The target is the ribonuclease P protein component: MLKPNVLRRKKDFSAIYNKGKSVGERYVVLFCRKNGLPYNRTAFLASKKVGNAVKRNRARRLMKESYRDLEADVDKGYDFIWIARNTIVNLKCADVKKSMEAASRKSGTLKKGRGQTGDRV

The starting nanobody, numbered sequentially rather than by an antibody scheme, is: EVQLVESGGGLVQPGRSLTLSCAASGFTVDDNFMGWYRQAPGKQRELVAAIILEFITYADSVKGRFTISRDNAKNSIYLQMNSLRPEDTALYYCAAKVWTDSDAYDYWGQGTQVTVSS

Computed backbone of the complex, before any changes:
Amino acid sequence: MLKPNVLRRKKDFSAIYNKGKSVGERYVVLFCRKNGLPYNRTAFLASKKVGNAVKRNRARRLMKESYRDLEADVDKGYDFIWIARNTIVNLKCADVKKSMEAASRKSGTLKKGRGQTGDRV
Amino acid sequence: EVQLVESGGGLVQPGRSLTLSCAASGFTVDDNFMGWYRQAPGKQRELVAAIILEFITYADSVKGRFTISRDNAKNSIYLQMNSLRPEDTALYYCAAKVWTDSDAYDYWGQGTQVTVSS
């Protein structure tokens, strides 16, 4: 079963890398581009510099978990490529989430006001 | 200080090969986005090939003919251009997107001319 919110096609990656916006943060890099769809699509990547397969899988999982917490605050209609930097090794979800939230804010993909209200528990 | 220095351009006949080099300083090529762009007279600059981490992408017009590669020990990237055609004539630029802890910066080399003519 293919999930519609997952980036898979090389042409989609190529378009994002070539024409999208990129933002660097301490633990992650974000590429993003408007996609013309009513939903977001994502990919989570980790290089061999992060470490062995266990460390790379953990880096991807940390970003996926952190994005799940952030997703409600992100506008729809974007393609995102999240890339773990080697500085992500040995971090916890809270540290990664801060870095991803900062990247989302810099890229202009956060919903205005939604991610800043504490009264919407 | 970030610098990108291209070399290897020249005049070649159609069907021949050429290798472009880009030496980077001030950052590491394996931690950042590196790309080759080209601009023909009267045309807009276009991406030819890019490499980030282990991921590589090519423009459709060069797939199967051009190969981007990275040598981390020399902190350099290369573009192997095979089966050159007159339409590959352009000024070729090395480019980088360099990410810091707080921001991202774009850098460009001076360009190296490739002319494919009989």

All structures and binding outcomes described here come from computation rather than measurement.

What happens when L53V shortens a side chain in the binder's CDR2? Predicted binding is essentially unchanged. Leu53 rests against the target's Ser47 and Ile83, whereas valine meets target Lys49. Binder Ile52 also leaves target Ile83, while binder Leu47 gains target Tyr17. These exchanges seem to balance, and the starting sequence remains the working design.

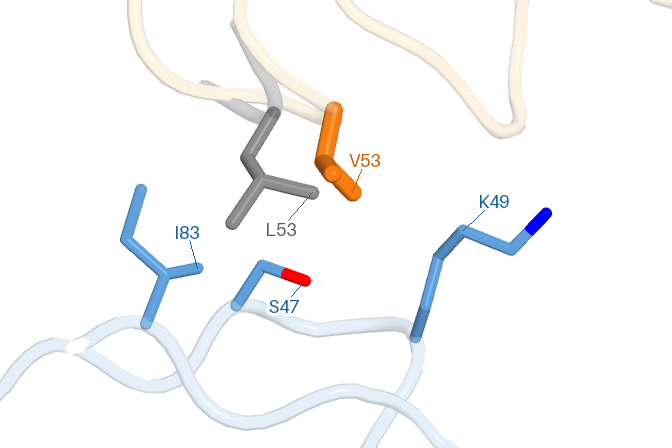
L53V, with the old side chain in gray, the new one in orange, and target Ser47, Lys49 and Ile83 in blue. Here and below, any dashes link polar atoms that lie close in one sampled model; the discussion ignores those that don't recur across predictions.

How does a candidate combining F55M in CDR2 with D101Y in CDR3 fare? Predicted affinity stays about level, so neither is kept. Methionine preserves the contact with target Leu45 and adds Ile83. Tyrosine still touches target Arg26 but gives up aspartate's salt bridge and backbone hydrogen bond to it. The substitutions may each be neutral, or they may cancel.

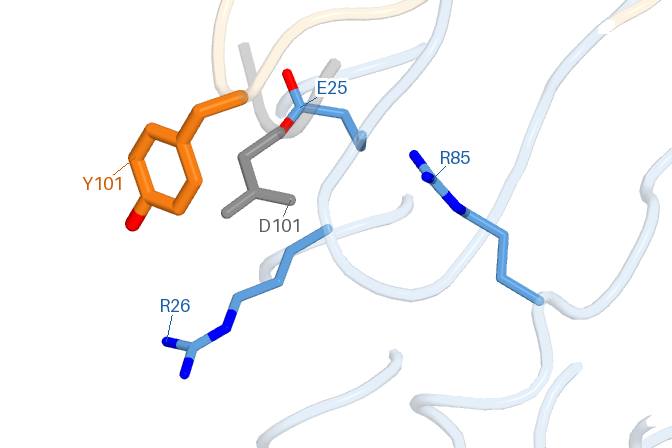
D101Y beside target Glu25, Arg26 and Arg85.

What if F55N replaces the aromatic ring with a small polar amide? Computed binding hardly moves, and the working design keeps Phe55. Asparagine still reaches target Leu45, although binder Asp101 no longer rests against target Arg26. In this setting, the ring appears to add little.

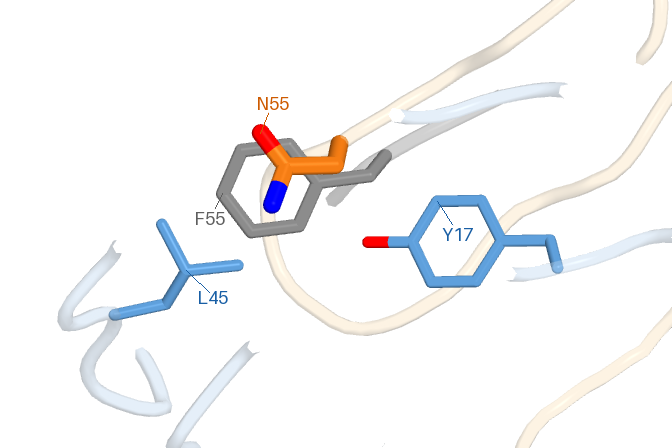
F55N with target Tyr17 and Leu45.

What comes of W99F, which puts a smaller aromatic ring in CDR3? It is predicted to strengthen binding, and it enters the working design. Tryptophan lies against the target's strand residues Ser22, Gly24, Val29 and Phe31, and phenylalanine keeps them all while adding Val23. Binder Ala104 now meets Val23 too, and binder Asp103 forms a backbone-to-backbone hydrogen bond with Gly24. The smaller ring plausibly lets the loop settle closer to the strands while still covering their nonpolar surface.

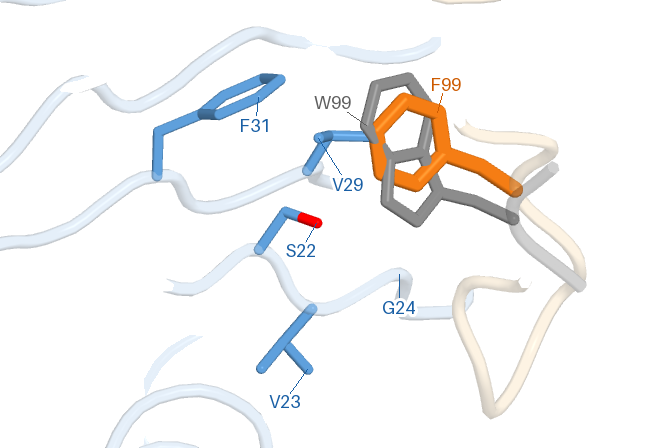
W99F among target Ser22, Val23, Gly24, Val29 and Phe31.

And if A104V adds a little bulk nearby? Predicted affinity falls, so alanine stays. The side chain trades target Val23 for Val29, and the whole binder shifts. New contacts form elsewhere, but binder Ile52 loses target Phe31 and Ile83, and binder Glu54 loses target Ser47. A branched residue may be too large to sit where alanine does.

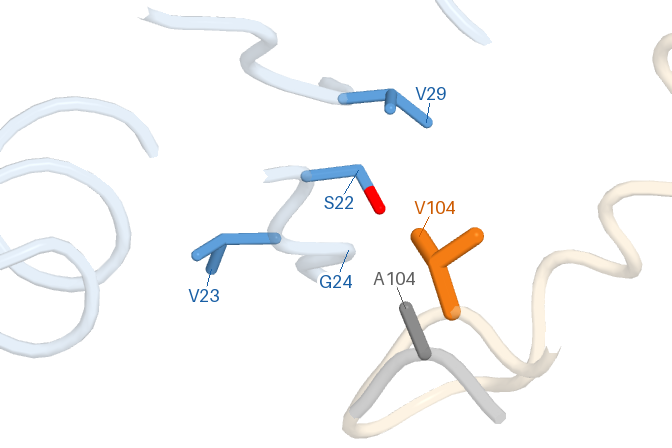
A104V near target Ser22, Val23, Gly24 and Val29.

How does the interface respond to F99V? Predicted binding is greatly reduced, and the candidate is dropped. No reliable bound arrangement emerges, so there are no new contacts to examine. Valine is presumably too short to cover the strand surface beneath the binder's Phe99.

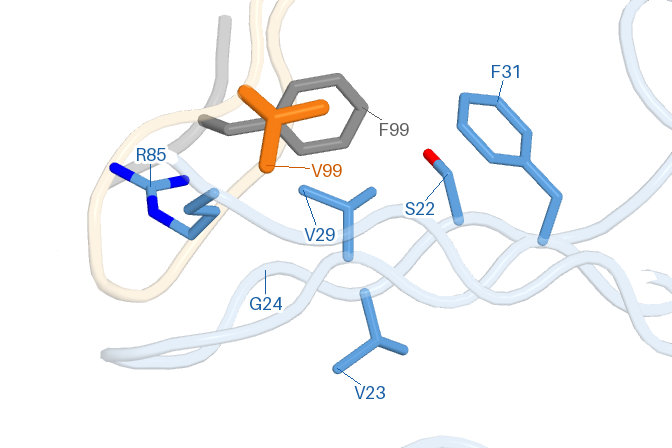
F99V with target Ser22, Val23, Gly24, Val29, Phe31 and Arg85.

What about the longer aliphatic side chain of F99L? This is computed to be strongly unfavorable, and Phe99 stays. Of the ring's target partners, leucine retains only Val29, and several CDR2 contacts are lost or rearranged. Since both tryptophan and phenylalanine span this patch, a broad, flat face seems to matter beyond hydrophobicity alone.

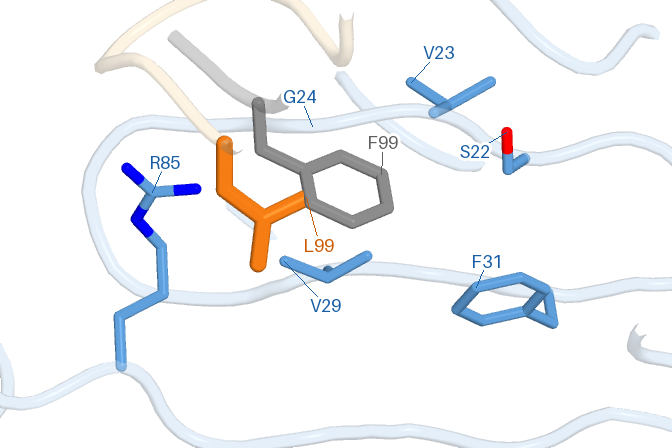
F99L with target Ser22, Val23, Gly24, Val29, Phe31 and Arg85.

What does a positive charge in CDR2, through F55K, do? It is predicted to weaken binding and is set aside. Lysine keeps target Leu45 and reaches Phe13, but binder Glu54 and Thr57 come away from target Ser47 and Tyr17, respectively. Placing a charge among nonpolar side chains may cost more than the added contacts return.

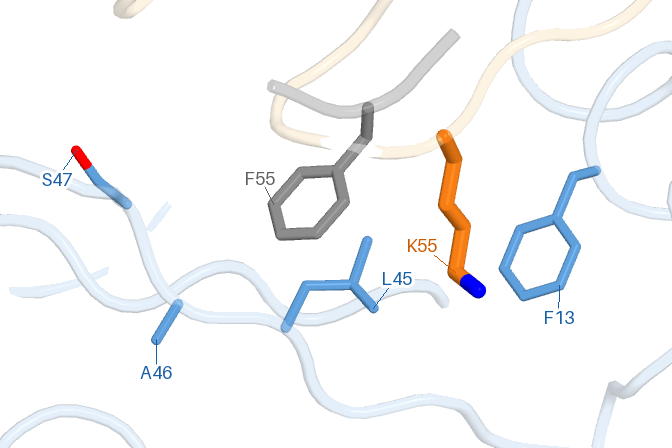
F55K beside target Phe13, Leu45, Ala46 and Ser47.

Where does the uncharged, branched F55I land? Predicted binding is reduced, leaving the working design as it is. Isoleucine touches target Leu45 and Tyr17, yet CDR3 loosens: binder Asp101 loses its salt bridge to target Arg85, and binder Asp103 its backbone bond to target Gly24. Shape at position 55 may affect how the rest of this design sits.

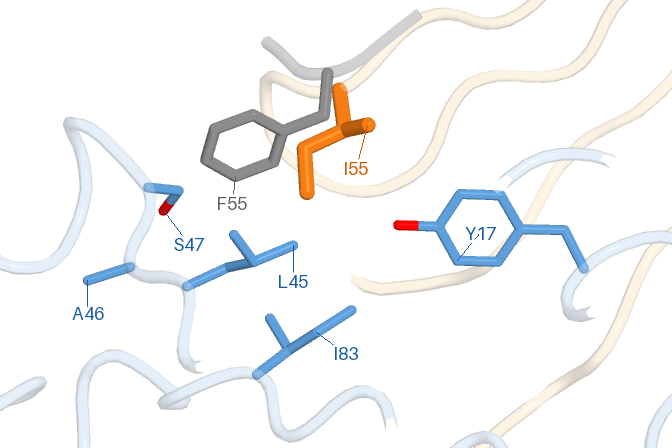
F55I among target Tyr17, Leu45, Ala46, Ser47 and Ile83.

What follows when E54W and F99T arrive together? Predicted affinity falls sharply, and both are discarded. The binder can no longer be placed on the target with confidence. The pair removes Glu54, which touches target Ser47 and hydrogen-bonds to the backbone of Lys48, along with the ring at binder position 99. Earlier candidates suggest that losing the ring could suffice, but the effects cannot be separated.

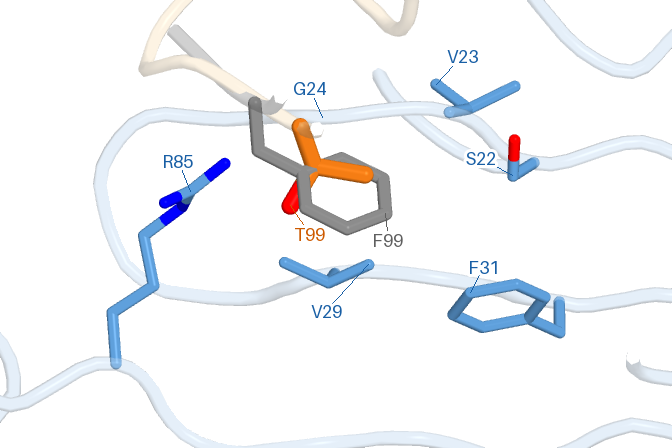
F99T with target Ser22, Val23, Gly24, Val29, Phe31 and Arg85.

Does removing a CDR3 charge with D101Q matter? Predicted binding is about the same, and aspartate is retained. Glutamine stays against target Arg26 but lacks both the backbone hydrogen bond to it and the salt bridge to target Arg85. Those polar links apparently contribute little overall, perhaps because water competes for the same groups.

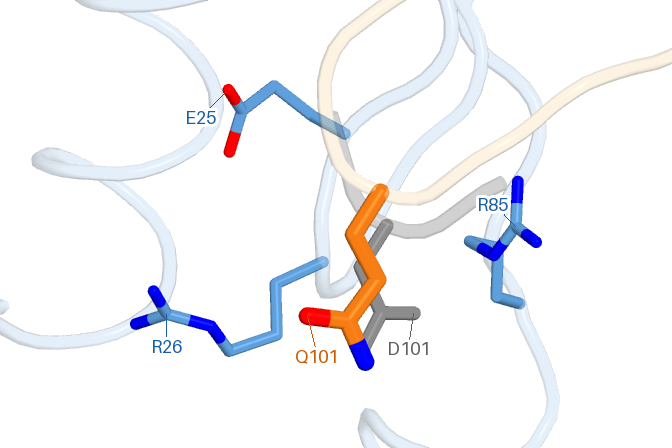
D101Q beside target Glu25, Arg26 and Arg85.

What about removing a CDR1 side chain altogether with D31G? Predicted affinity rises, and Gly31 joins the working design. Aspartate's salt bridge to target Lys49 disappears, and glycine makes no lasting contact of its own. Binder Asp101 also loses its bridge to target Arg85. In CDR2, however, Glu54 gains a hydrogen bond to target Ser47, and Phe55 reaches target Ala46. Glycine's flexibility may help the neighboring loop fit.

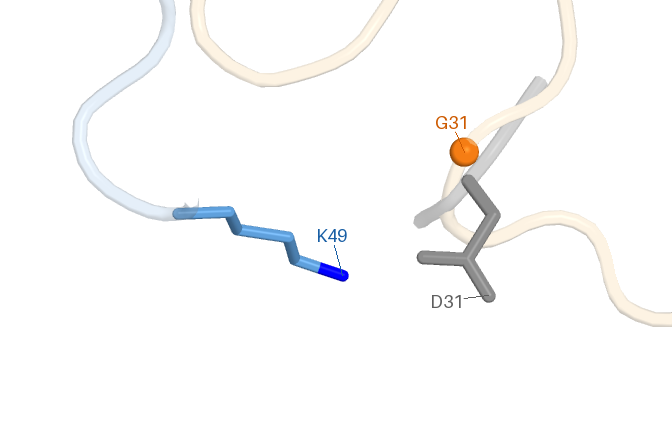
D31G near target Lys49.

How do L53N and D101P behave as a pair? They are computed to be favorable, and both are carried forward. Asn53 keeps leucine's contacts with target Ser47 and Lys49 and adds a hydrogen bond to Ser47, a natural match for this polar stretch. Pro101 preserves the contact and backbone bond with target Arg26 and may stiffen CDR3. Some contacts elsewhere lapse, including binder Glu54's hydrogen bond to Ser47, and neither substitution can take the credit alone.

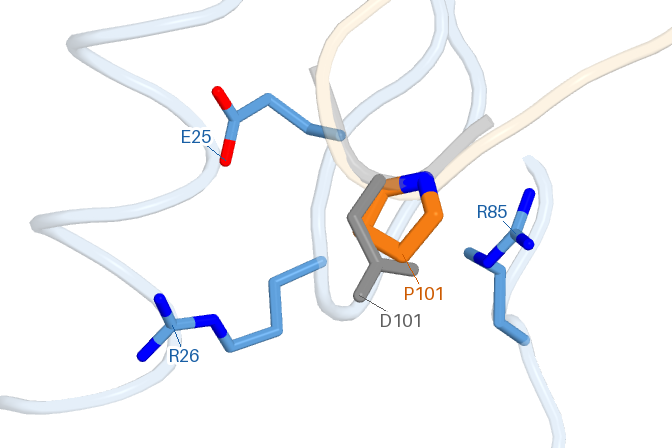
D101P with target Glu25, Arg26 and Arg85.

What does F55L do in this setting? Predicted binding is much reduced, so phenylalanine stays. The ring now extends across target Leu45, Ala46 and Ser47, while leucine reaches only Leu45. Asparagine is tolerated here in the starting sequence, so the ring's value seems to depend on the surrounding interface.

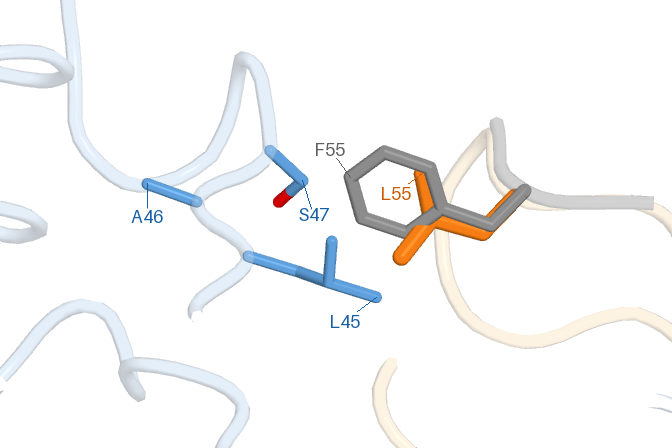
F55L beside target Leu45, Ala46 and Ser47.

And next door, with E54Y? This candidate is predicted to weaken binding severely and is dropped. Tyrosine keeps target Ser47 and Lys48 and adds Lys49, but glutamate's hydrogen bond to the Lys48 backbone is gone, and binder Asn53 parts from Ser47. An acidic side chain probably suits this lysine-rich spot better than a bulky neutral ring.

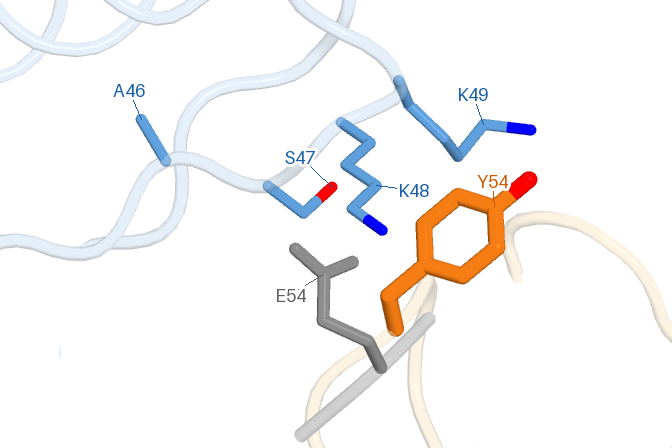
E54Y among target Ala46, Ser47, Lys48 and Lys49.

What do the conservative substitutions F33Y and D103E produce? Predicted affinity falls, and neither is adopted. Like phenylalanine, Tyr33 lies against target Tyr17 and Phe31. Asp103 only grazes target Gly24, and glutamate merely brushes Gly24 and Lys106. These local contacts do not explain the result, though binder Tyr37 and Asn53 lose hydrogen bonds farther away.

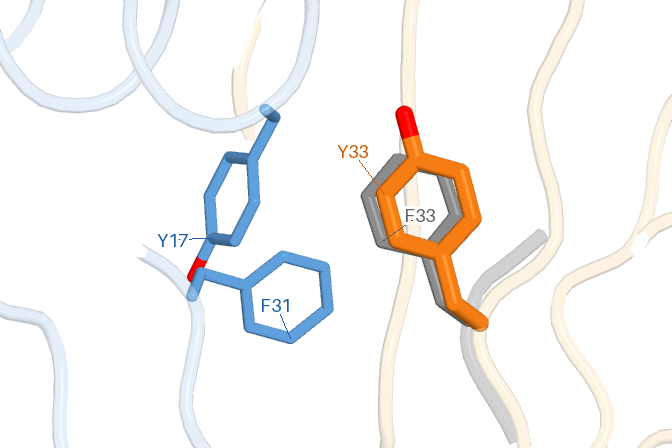
F33Y with target Tyr17 and Phe31.

How does F99M fare alongside P101Y? The pair is computed to be highly unfavorable and is left behind. Methionine holds target Val29 and Phe31 but abandons Ser22, Val23 and Gly24. Tyrosine touches target Arg26 without proline's backbone bond, and new hydrogen bonds to target Arg85 do not compensate. Given the earlier tolerance at position 101, the missing Phe99 ring is the likelier cause, though this candidate does not isolate it.

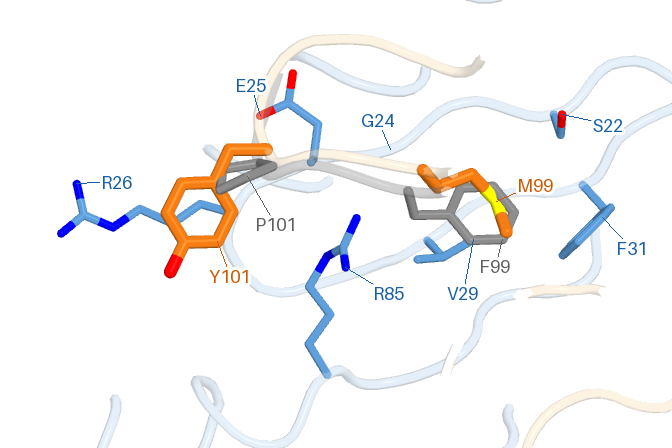
F99M and P101Y with target Ser22, Gly24, Arg26, Val29, Phe31 and Arg85.

What if K97S shrinks one CDR3 residue while A104W enlarges another? Predicted affinity falls steeply, and the working design keeps both originals. Lys97 rests on target Phe31 and Ala104 on target Val23, but the substituted binder finds no dependable placement. Crowding by tryptophan would fit the A104V result, although losing lysine's long side chain could also contribute.

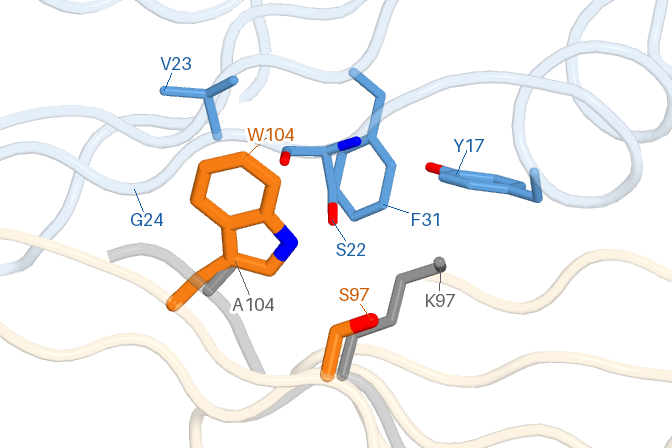
K97S and A104W near target Tyr17, Ser22, Val23, Gly24 and Phe31.

What is the effect of F55Y together with P101L? Predicted binding is greatly reduced, and neither is kept. Tyrosine retains target Leu45 and Ser47 but hydrogen-bonds to the Ala46 backbone instead of nestling against that residue. Leucine keeps the backbone bond to target Arg26 while losing proline's close fit there, and binder Thr57 leaves target Phe13. Added hydrogen bonds seem not to repay the lost packing, and either substitution could be responsible.

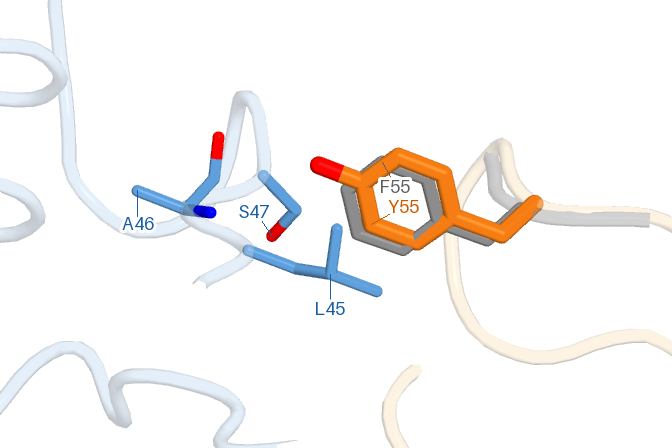
F55Y beside target Leu45, Ala46 and Ser47.

The best design in the series carries D31G, L53N, W99F and D101P. Its predicted binding is greatly improved over the start, and its interface is modelled with confidence: EVQLVESGGGLVQPGRSLTLSCAASGFTVDGNFMGWYRQAPGKQRELVAAIINEFITYADSVKGRFTISRDNAKNSIYLQMNSLRPEDTALYYCAAKVFTPSDAYDYWGQGTQVTVSS

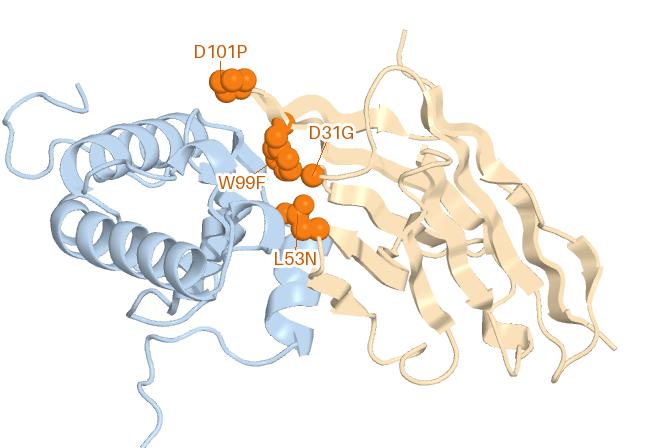
The whole final complex, with the target in pale blue, the binder in pale orange, and side chains that differ from the start as orange spheres.

What, then, does this target want from a binder? The predictions favor an aromatic ring at binder position 99, phenylalanine over tryptophan, spanning target Ser22, Val23, Gly24, Val29 and Phe31, with a small alanine at binder position 104 alongside. Binder Phe33 and Lys97 also meet target Phe31, while binder Tyr37, Leu47 and Thr57 line the helix around target Tyr17, although none of these is tested alone.

Along the target stretch from Leu45 to Lys49, the predictions favor the binder's Phe55 for broad packing, once the surrounding substitutions are in place, and Glu54 for its hydrogen bond to the target backbone. They also prefer glycine to aspartate at binder position 31, and favor Asn53 and Pro101 as a pair.

They disfavor aliphatic residues at position 99, added bulk at 104, an aromatic ring at 54, and replacement of Phe55 in the later designs. Salt bridges from positions 31 and 101 appear dispensable, so close fit looks like a better guide to predicted affinity here than pairing every available charge.